# Designing a minibinder for a Bacteroidota sorting-domain protein

The target was a secretion system C-terminal sorting domain-containing protein from Bacteroidota.

Target sequence: MTPLISANNLQLNEAPNVFQEKNIDKLSAYPNPLTAKTTITFFSASTQFAVFTVKNLLGKTVYINRVLANPGKNDFIFFKEKLDAGMYIYSIQTDSGIISKRLIIK

Starting minibinder: SNLSEEEIETARMIFSPIYDFITEDPDGFKENAESIIRALRVYREFPELRERAERLLELIDRVLAQ

Co-folded model of the target and the binder:
Amino acid sequence: MTPLISANNLQLNEAPNVFQEKNIDKLSAYPNPLTAKTTITFFSASTQFAVFTVKNLLGKTVYINRVLANPGKNDFIFFKEKLDAGMYIYSIQTDSGIISKRLIIK
Amino acid sequence: SNLSEEEIETARMIFSPIYDFITEDPDGFKENAESIIRALRVYREFPELRERAERLLELIDRVLAQ
């Protein structure tokens, strides 16, 4: 902390170029198509909360869960449970944006 | 009508995944085509979604004609 600025201005150097990168990247689901379950994988640039959703083709959310992402690779298992066979959209959303891809349930 | 404003906004994020499915895995797409076409026909009833829904329906017609 430097005293060169008033006591109220103790903002240190911002992390360089963090705001120019995708905070969430490399979203995938394997297997896809899934029969019973799939592993959702994504990259996070930081420790942050992320919202995972699965939506049907009419935009209705059929699954939602909040996950705490760590820097680097994150993964978790998604179970189809009672969802019908078909195309769905899965997403990871944070304060900085959203990434979405198709999920095929058999 | 039948979709909430939230559902219409979410639908705008569905078109790119449908396009990617058609182009990246046309055989898998064909196995799911009926439900996708039904959804796109619903979407074209909404002015906010009509142009994108119609463009995808045209692409699908060409793909299924092959």
């Amino acid at each position: 902390m430097t005293p060169l600025i008033s006591a109220n201005n103790l903002q240190l150097n911002e992390a360089p170029n963090v705001f120019q990168e995708k905070n969430i990247d490399k979203l995938s689901a394997y297997p896809n198509p899934l029969t019973a379950k799939t592993t959702i994988t994504f990259f996070s640039a930081s420790t942050q909360f992320a919202v995972f959703t699965v939506k049907n083709l009419l935009g209705k959310t059929v699954y939602i869960n909040r996950v705490l992402a760590n820097p680097g690779k994150n993964d978790f298992i998604f179970f189809k449970e009672k969802l019908d066979a078909g195309m769905y959209i899965y997403s990871i959303q944070t304060d900085s944006g959203i990434i979405s891809k198709r999920l095929i349930i058999k | 009508s039948n979709l909430s404003e939230e559902e219409i906004e979410t639908a705008r994020m569905i078109f790119s995944p449908i396009y990617d499915f058609i182009t990246e895995d046309p055989d898998g797409f064909k196995e799911n085509a009926e439900s996708i076409i039904r959804a796109l026909r619903v979407y074209r009833e909404f002015p906010e979604l009509r142009e994108r829904a119609e463009r995808l329906l045209e692409l699908i017609d060409r793909v299924l004609a092959q």

All structures and binding effects described here were predicted by computation, not measured.

## The face against the target's strands

Round 1 introduced F21G/F29M into the binder, and predicted binding improved. In helix 1, F21 had rested on target M87, R102 and I104, whereas glycine only grazed R102. In helix 2, M29 reached M87, and N32 gained a hydrogen bond to that residue's backbone. Removing the ring may have let the helices settle closer, although neither mutation was tested alone. This variant became the parent sequence.

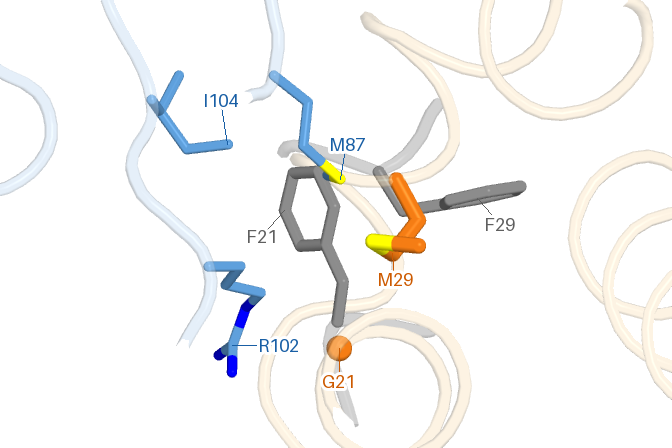
F21G/F29M near target M87, R102 and I104, with old side chains in gray, new ones in orange and target residues in blue. Dashes in these pictures mark polar contacts in a single prediction; the description keeps to bonds found in a majority of the models.

In round 2, G21A/E31D reduced predicted binding. A21 touched target M87 and R102, but the binder's M29 lost M87, and the shorter D31 gave up E31's salt bridge to target K106. Either crowding by the added methyl group or the lost charge pair could have been responsible. The parent sequence was kept.

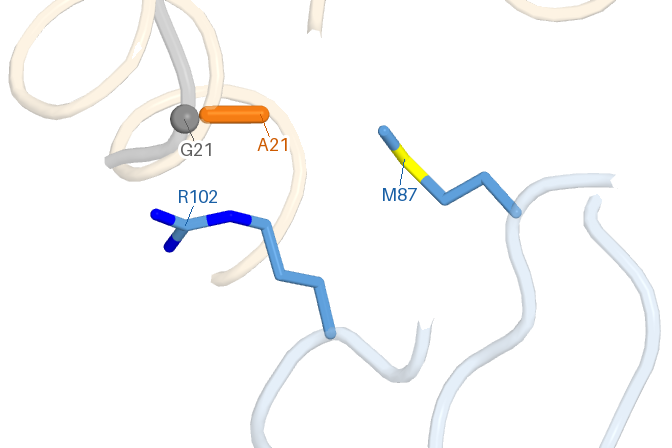
G21A beside target M87 and R102.

Predicted binding improved with P17I/N32V in round 3. Like the proline, I17 lay against target I89, S100, K101 and R102, but it offered a branched hydrophobic side chain and probably a more regular helix 1. V32 exchanged the asparagine's hydrogen bond for nonpolar contact with G86 and I104. The binder shifted, bringing its M13 onto I89 and its I18 onto M87. Both mutations were carried into the new parent sequence.

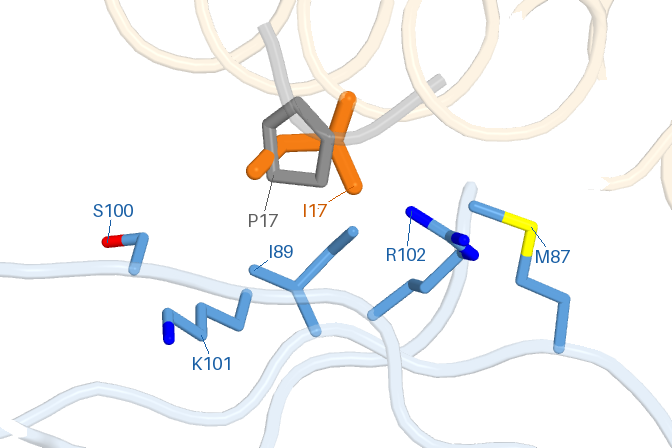
P17I among target M87, I89, S100, K101 and R102.

## Around the target's L57–L58 loop

Round 4 tested I36V/E48Q and left predicted binding essentially unchanged. The smaller V36 in helix 2 still met target M87 and also touched L57, so valine seemed an adequate hydrophobic substitute. Loop position 48 made no lasting contact in either form. The mutations were not retained.

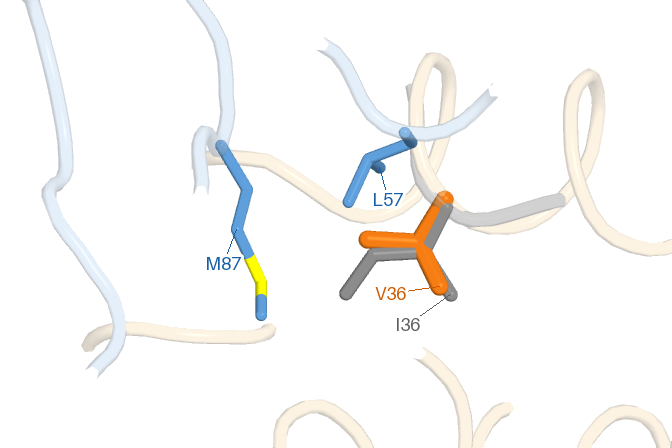
I36V with target L57 and M87.

I36V/Y43N, in round 5, greatly reduced predicted binding. Y43 in helix 2 had covered target L57 and L58 and hydrogen-bonded to their backbone; the short, polar asparagine did neither. The binder moved, and its E24 lost a salt bridge to target R102. Because I36V had been tolerated in round 4, Y43N was the likelier cause.

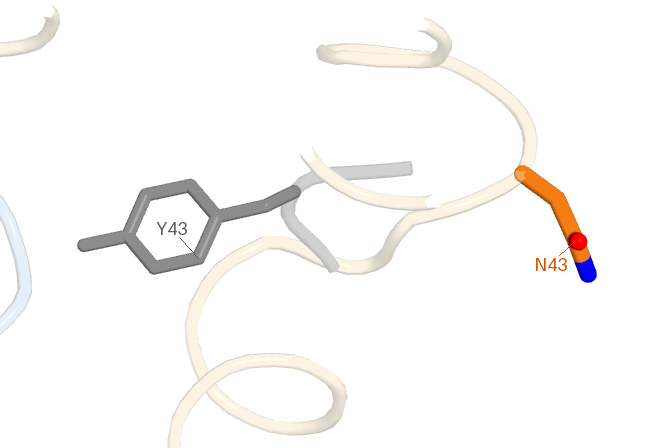
Y43N with the old binder laid onto the new pose, and no target residue near enough to be drawn.

Round 6 combined E31A/Y43Q, and predicted binding fell sharply. No reliable binding arrangement emerged. Glutamine was plausibly a poor replacement for an aromatic ring against the target's two leucines, but the removal of E31, which lay at the edge of target K106, could also have contributed.

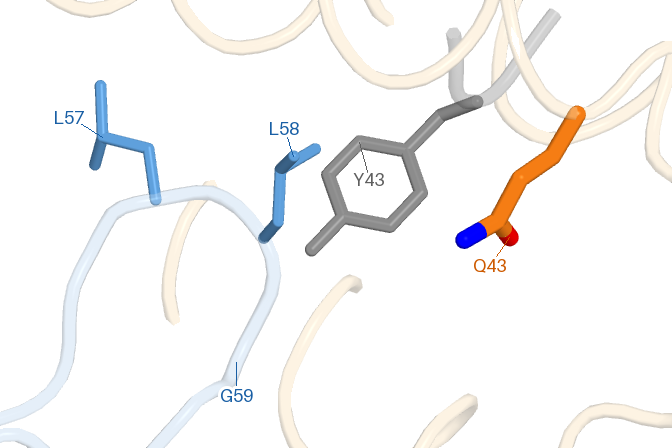
Y43Q near target L57, L58 and G59, with the variant laid onto the earlier design's pose.

With M13S/I18W in round 7, predicted binding was greatly reduced, and the binder could not be placed with confidence. Both mutations altered the hydrophobic face of helix 1. Serine removed much of the side chain that had met target I89, while tryptophan may have been too bulky for the space beside M87.

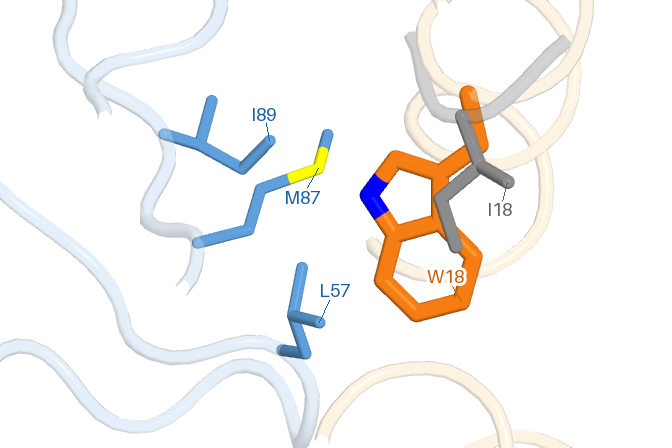
I18W near target L57, M87 and I89, with the variant superimposed on the earlier pose.

M29V/Y43M made little difference to predicted binding in round 8. V29 only brushed target M87 and I104, and M43 lost the tyrosine's hydrogen bonds while keeping slight contact with L57 and L58. New contacts from binder I14 to I89 and from I18 to L57 may have compensated. Compared with asparagine and glutamine, methionine suggested that hydrophobic character at 43 mattered more than hydrogen bonding. The parent sequence remained in place.

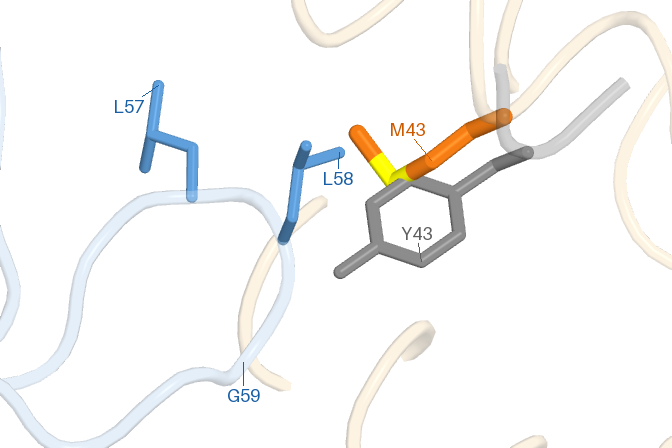
Y43M beside target L57, L58 and G59.

## The surface around target M87 and R102

Predicted binding held steady under E9D/I18V in round 9. Neither acid at position 9 engaged the target, and V18 preserved the isoleucine's contact with target M87. A slightly smaller branched side chain evidently fitted here, but it offered no advantage and was not adopted.

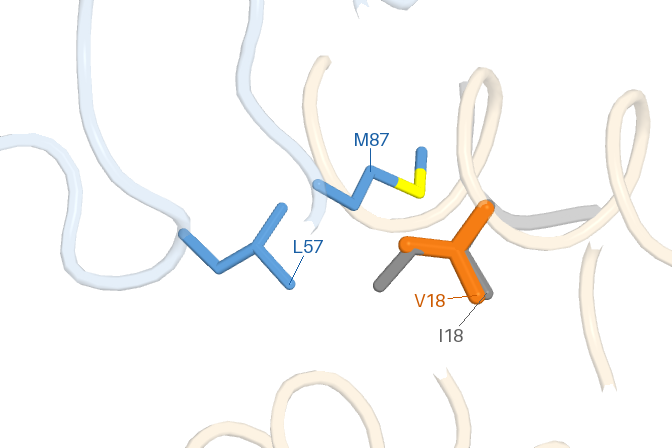
I18V with target L57 and M87.

Round 10 brought I18R/V32F and a large reduction in predicted binding. The complex had no dependable pose. Arginine put a long, charged side chain where isoleucine had met the nonpolar target M87, and phenylalanine added a ring where valine had fitted against G86 and I104. Either could have disrupted the fit.

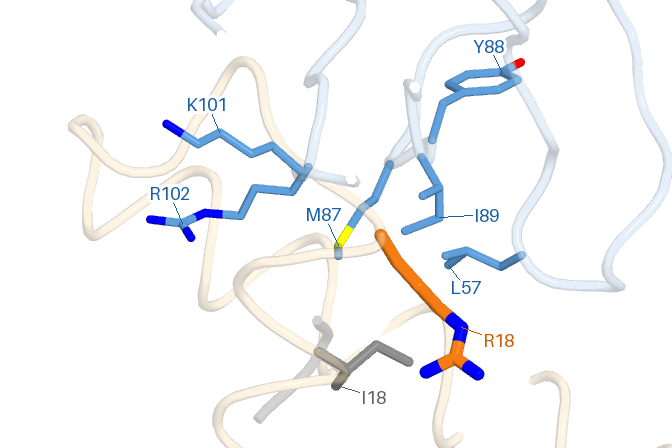
I18R near target L57, M87, I89 and R102, with the variant laid onto the earlier pose.

In round 11, E24D/I36K also reduced predicted binding severely. The binder's placement became uncertain, leaving only the earlier contacts as a guide. Aspartate shortened the acid that had paired with target R102, and lysine placed a charge at a hydrophobic contact with M87, where burying it would probably have been costly.

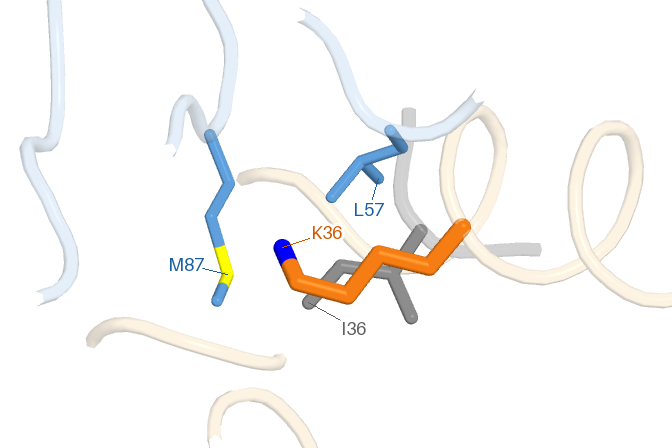
I36K beside target L57 and M87.

Predicted binding dropped steeply with E9I/V32T in round 12. The binder adopted a different pose, in which T32 met target R102 in place of G86 and I104. Position 9 still had no stable contact. Threonine is close to valine in size but carries a hydroxyl group; the contacts did not explain why so modest a change accompanied so large a rearrangement.

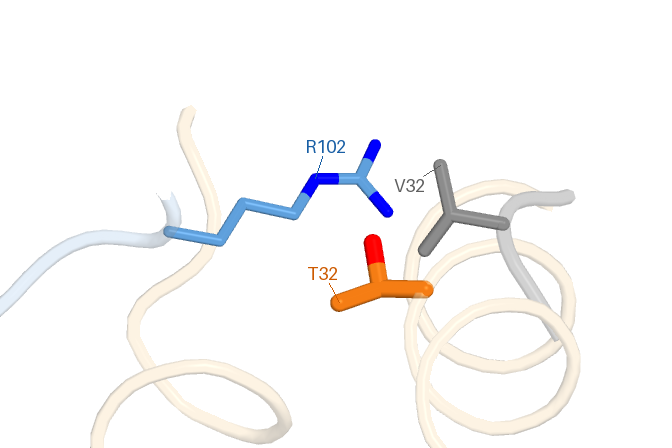
V32T with target R102, with the old binder laid onto the new pose.

Round 13 restored two starting residues through I17P/G21F, and predicted binding was greatly reduced. Where I17 had spanned target I89 and S100 to R102, proline touched only I89. F21 lay on R102 and I104, the binder shifted, and its M13 left I89. The ring may have propped helix 1 away from the strands, but the result supported I17 and G21 only as a pair.

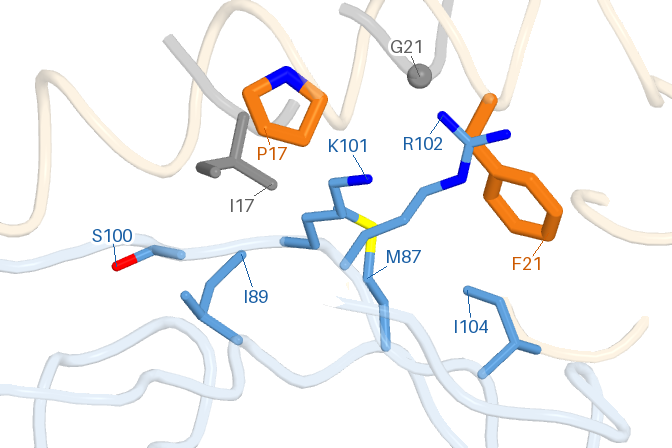
I17P/G21F among target M87, I89, S100, K101, R102 and I104.

I18Y/E31A lowered predicted binding drastically in round 14. No trustworthy pose was found. Tyrosine, like tryptophan and arginine, may have overfilled the space by target M87. However, E31A again removed the acid near target K106, so the blame could not be assigned to either mutation.

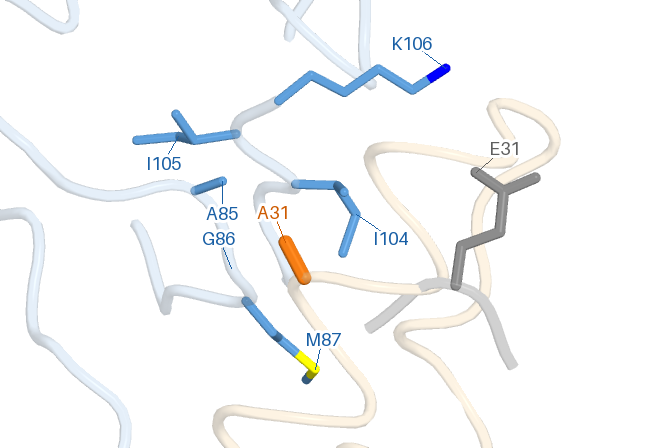
E31A near target G86, M87, I104 and K106, with the variant superimposed on the earlier pose.

In round 15, E9R/V32E left predicted binding about the same. R9 stayed clear of the target. E32 kept the valine's contacts with target G86 and I104, added M87 and hydrogen-bonded to its backbone, much as N32 had. Position 32 could therefore accept a polar residue, perhaps when it was able to reach a partner. The parent sequence was unchanged.

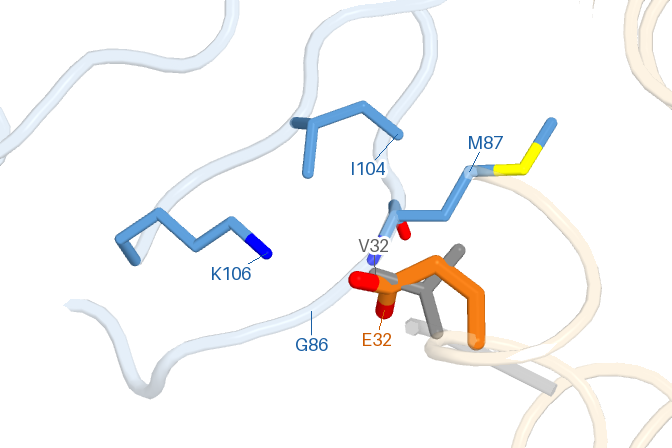
V32E among target G86, M87, I104 and K106.

Round 16 paired S4T/I17P, and predicted binding was far weaker. The binder no longer docked convincingly. S4 lay in a loop with no lasting target contact, which pointed to I17P. Proline lacks a backbone amide hydrogen and may have distorted helix 1 where it crossed target I89 and S100 to R102.

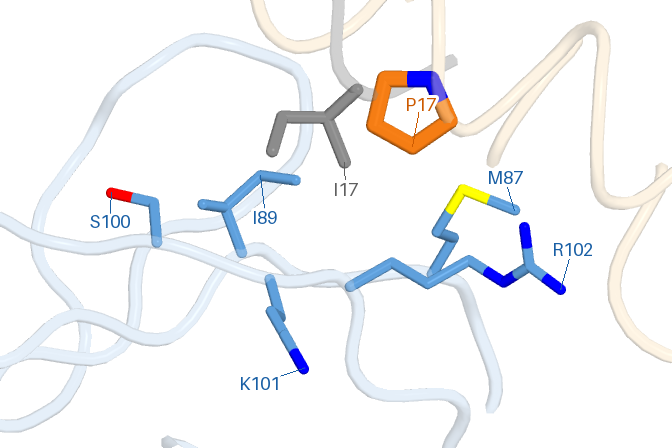
I17P beside target M87, I89, S100, K101 and R102.

## The edges of the interface

E31V/A39Q, in round 17, caused a large reduction in predicted binding. V31, like the glutamate, only grazed target K106. In helix 2, A39 had sat against target L57; the longer Q39 reached L58 as well, while binder V42 and Y43 stopped packing against that leucine. Glutamine may thus have displaced better hydrophobic partners.

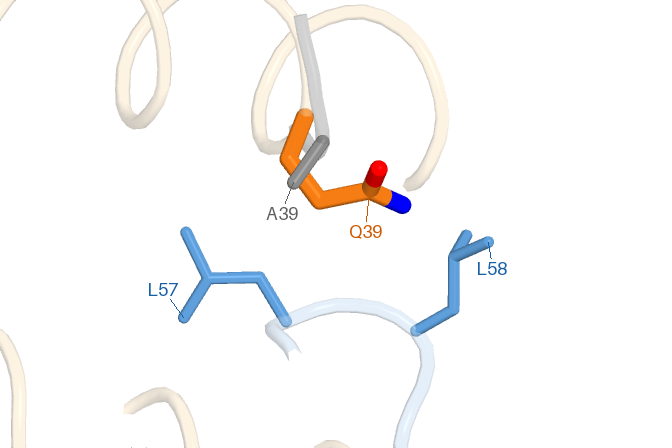
A39Q with target L57 and L58.

Predicted binding was reduced by D25A/E31V in round 18. Loop residue 25 lost its marginal contact with target R102, and V31 remained at the fringe of K106. The binder shifted, moving its I18 from M87 to L57. Removing two acids near positively charged target residues may have weakened their attraction despite the sparse direct contact.

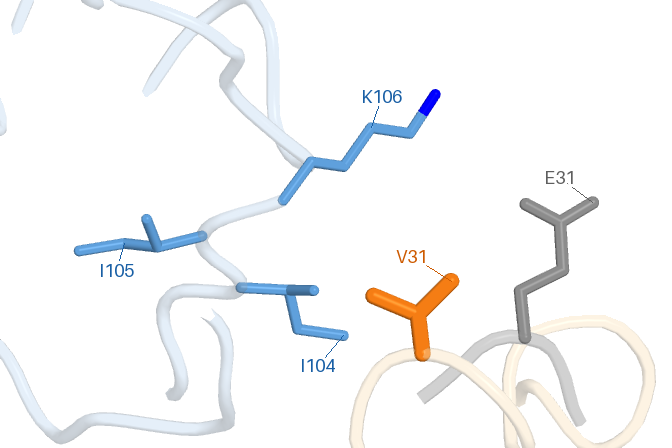
E31V near target I104, I105 and K106.

## What the target favored

The best design was the parent sequence from round 3, carrying P17I/F21G/F29M/N32V, and its predicted binding was greatly improved over the start.

Final minibinder: SNLSEEEIETARMIFSIIYDGITEDPDGMKEVAESIIRALRVYREFPELRERAERLLELIDRVLAQ

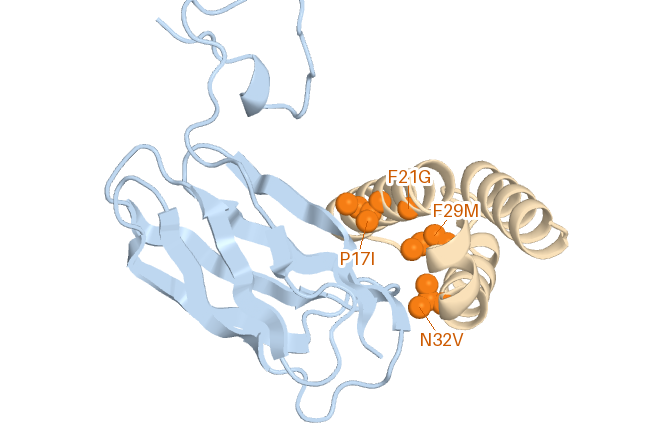
The whole final complex, with the target in pale blue, the binder in pale orange and side chains that differ from the start as orange spheres.

The predictions favored a close hydrophobic fit against the target's strands: binder M13 and I17 at I89, isoleucine or valine at 18 and 36 near M87, and glycine at 21. M29 and V32 lay against I104, although variants with valine at 29 or glutamate at 32 did about as well.

At the target's L57–L58 loop, they favored a small residue at binder position 39 and tyrosine or methionine at 43, supported by I14 and V42. They also favored acids near the target's basic residues, with E24 paired to R102 and E31 near K106. Every variant that replaced E31 fared worse, though each carried a second mutation.

With the same caution about paired mutations, the predictions argued against proline at 17, bulky residues at 18, threonine or phenylalanine at 32, lysine at 36, glutamine at 39, and asparagine or glutamine at 43.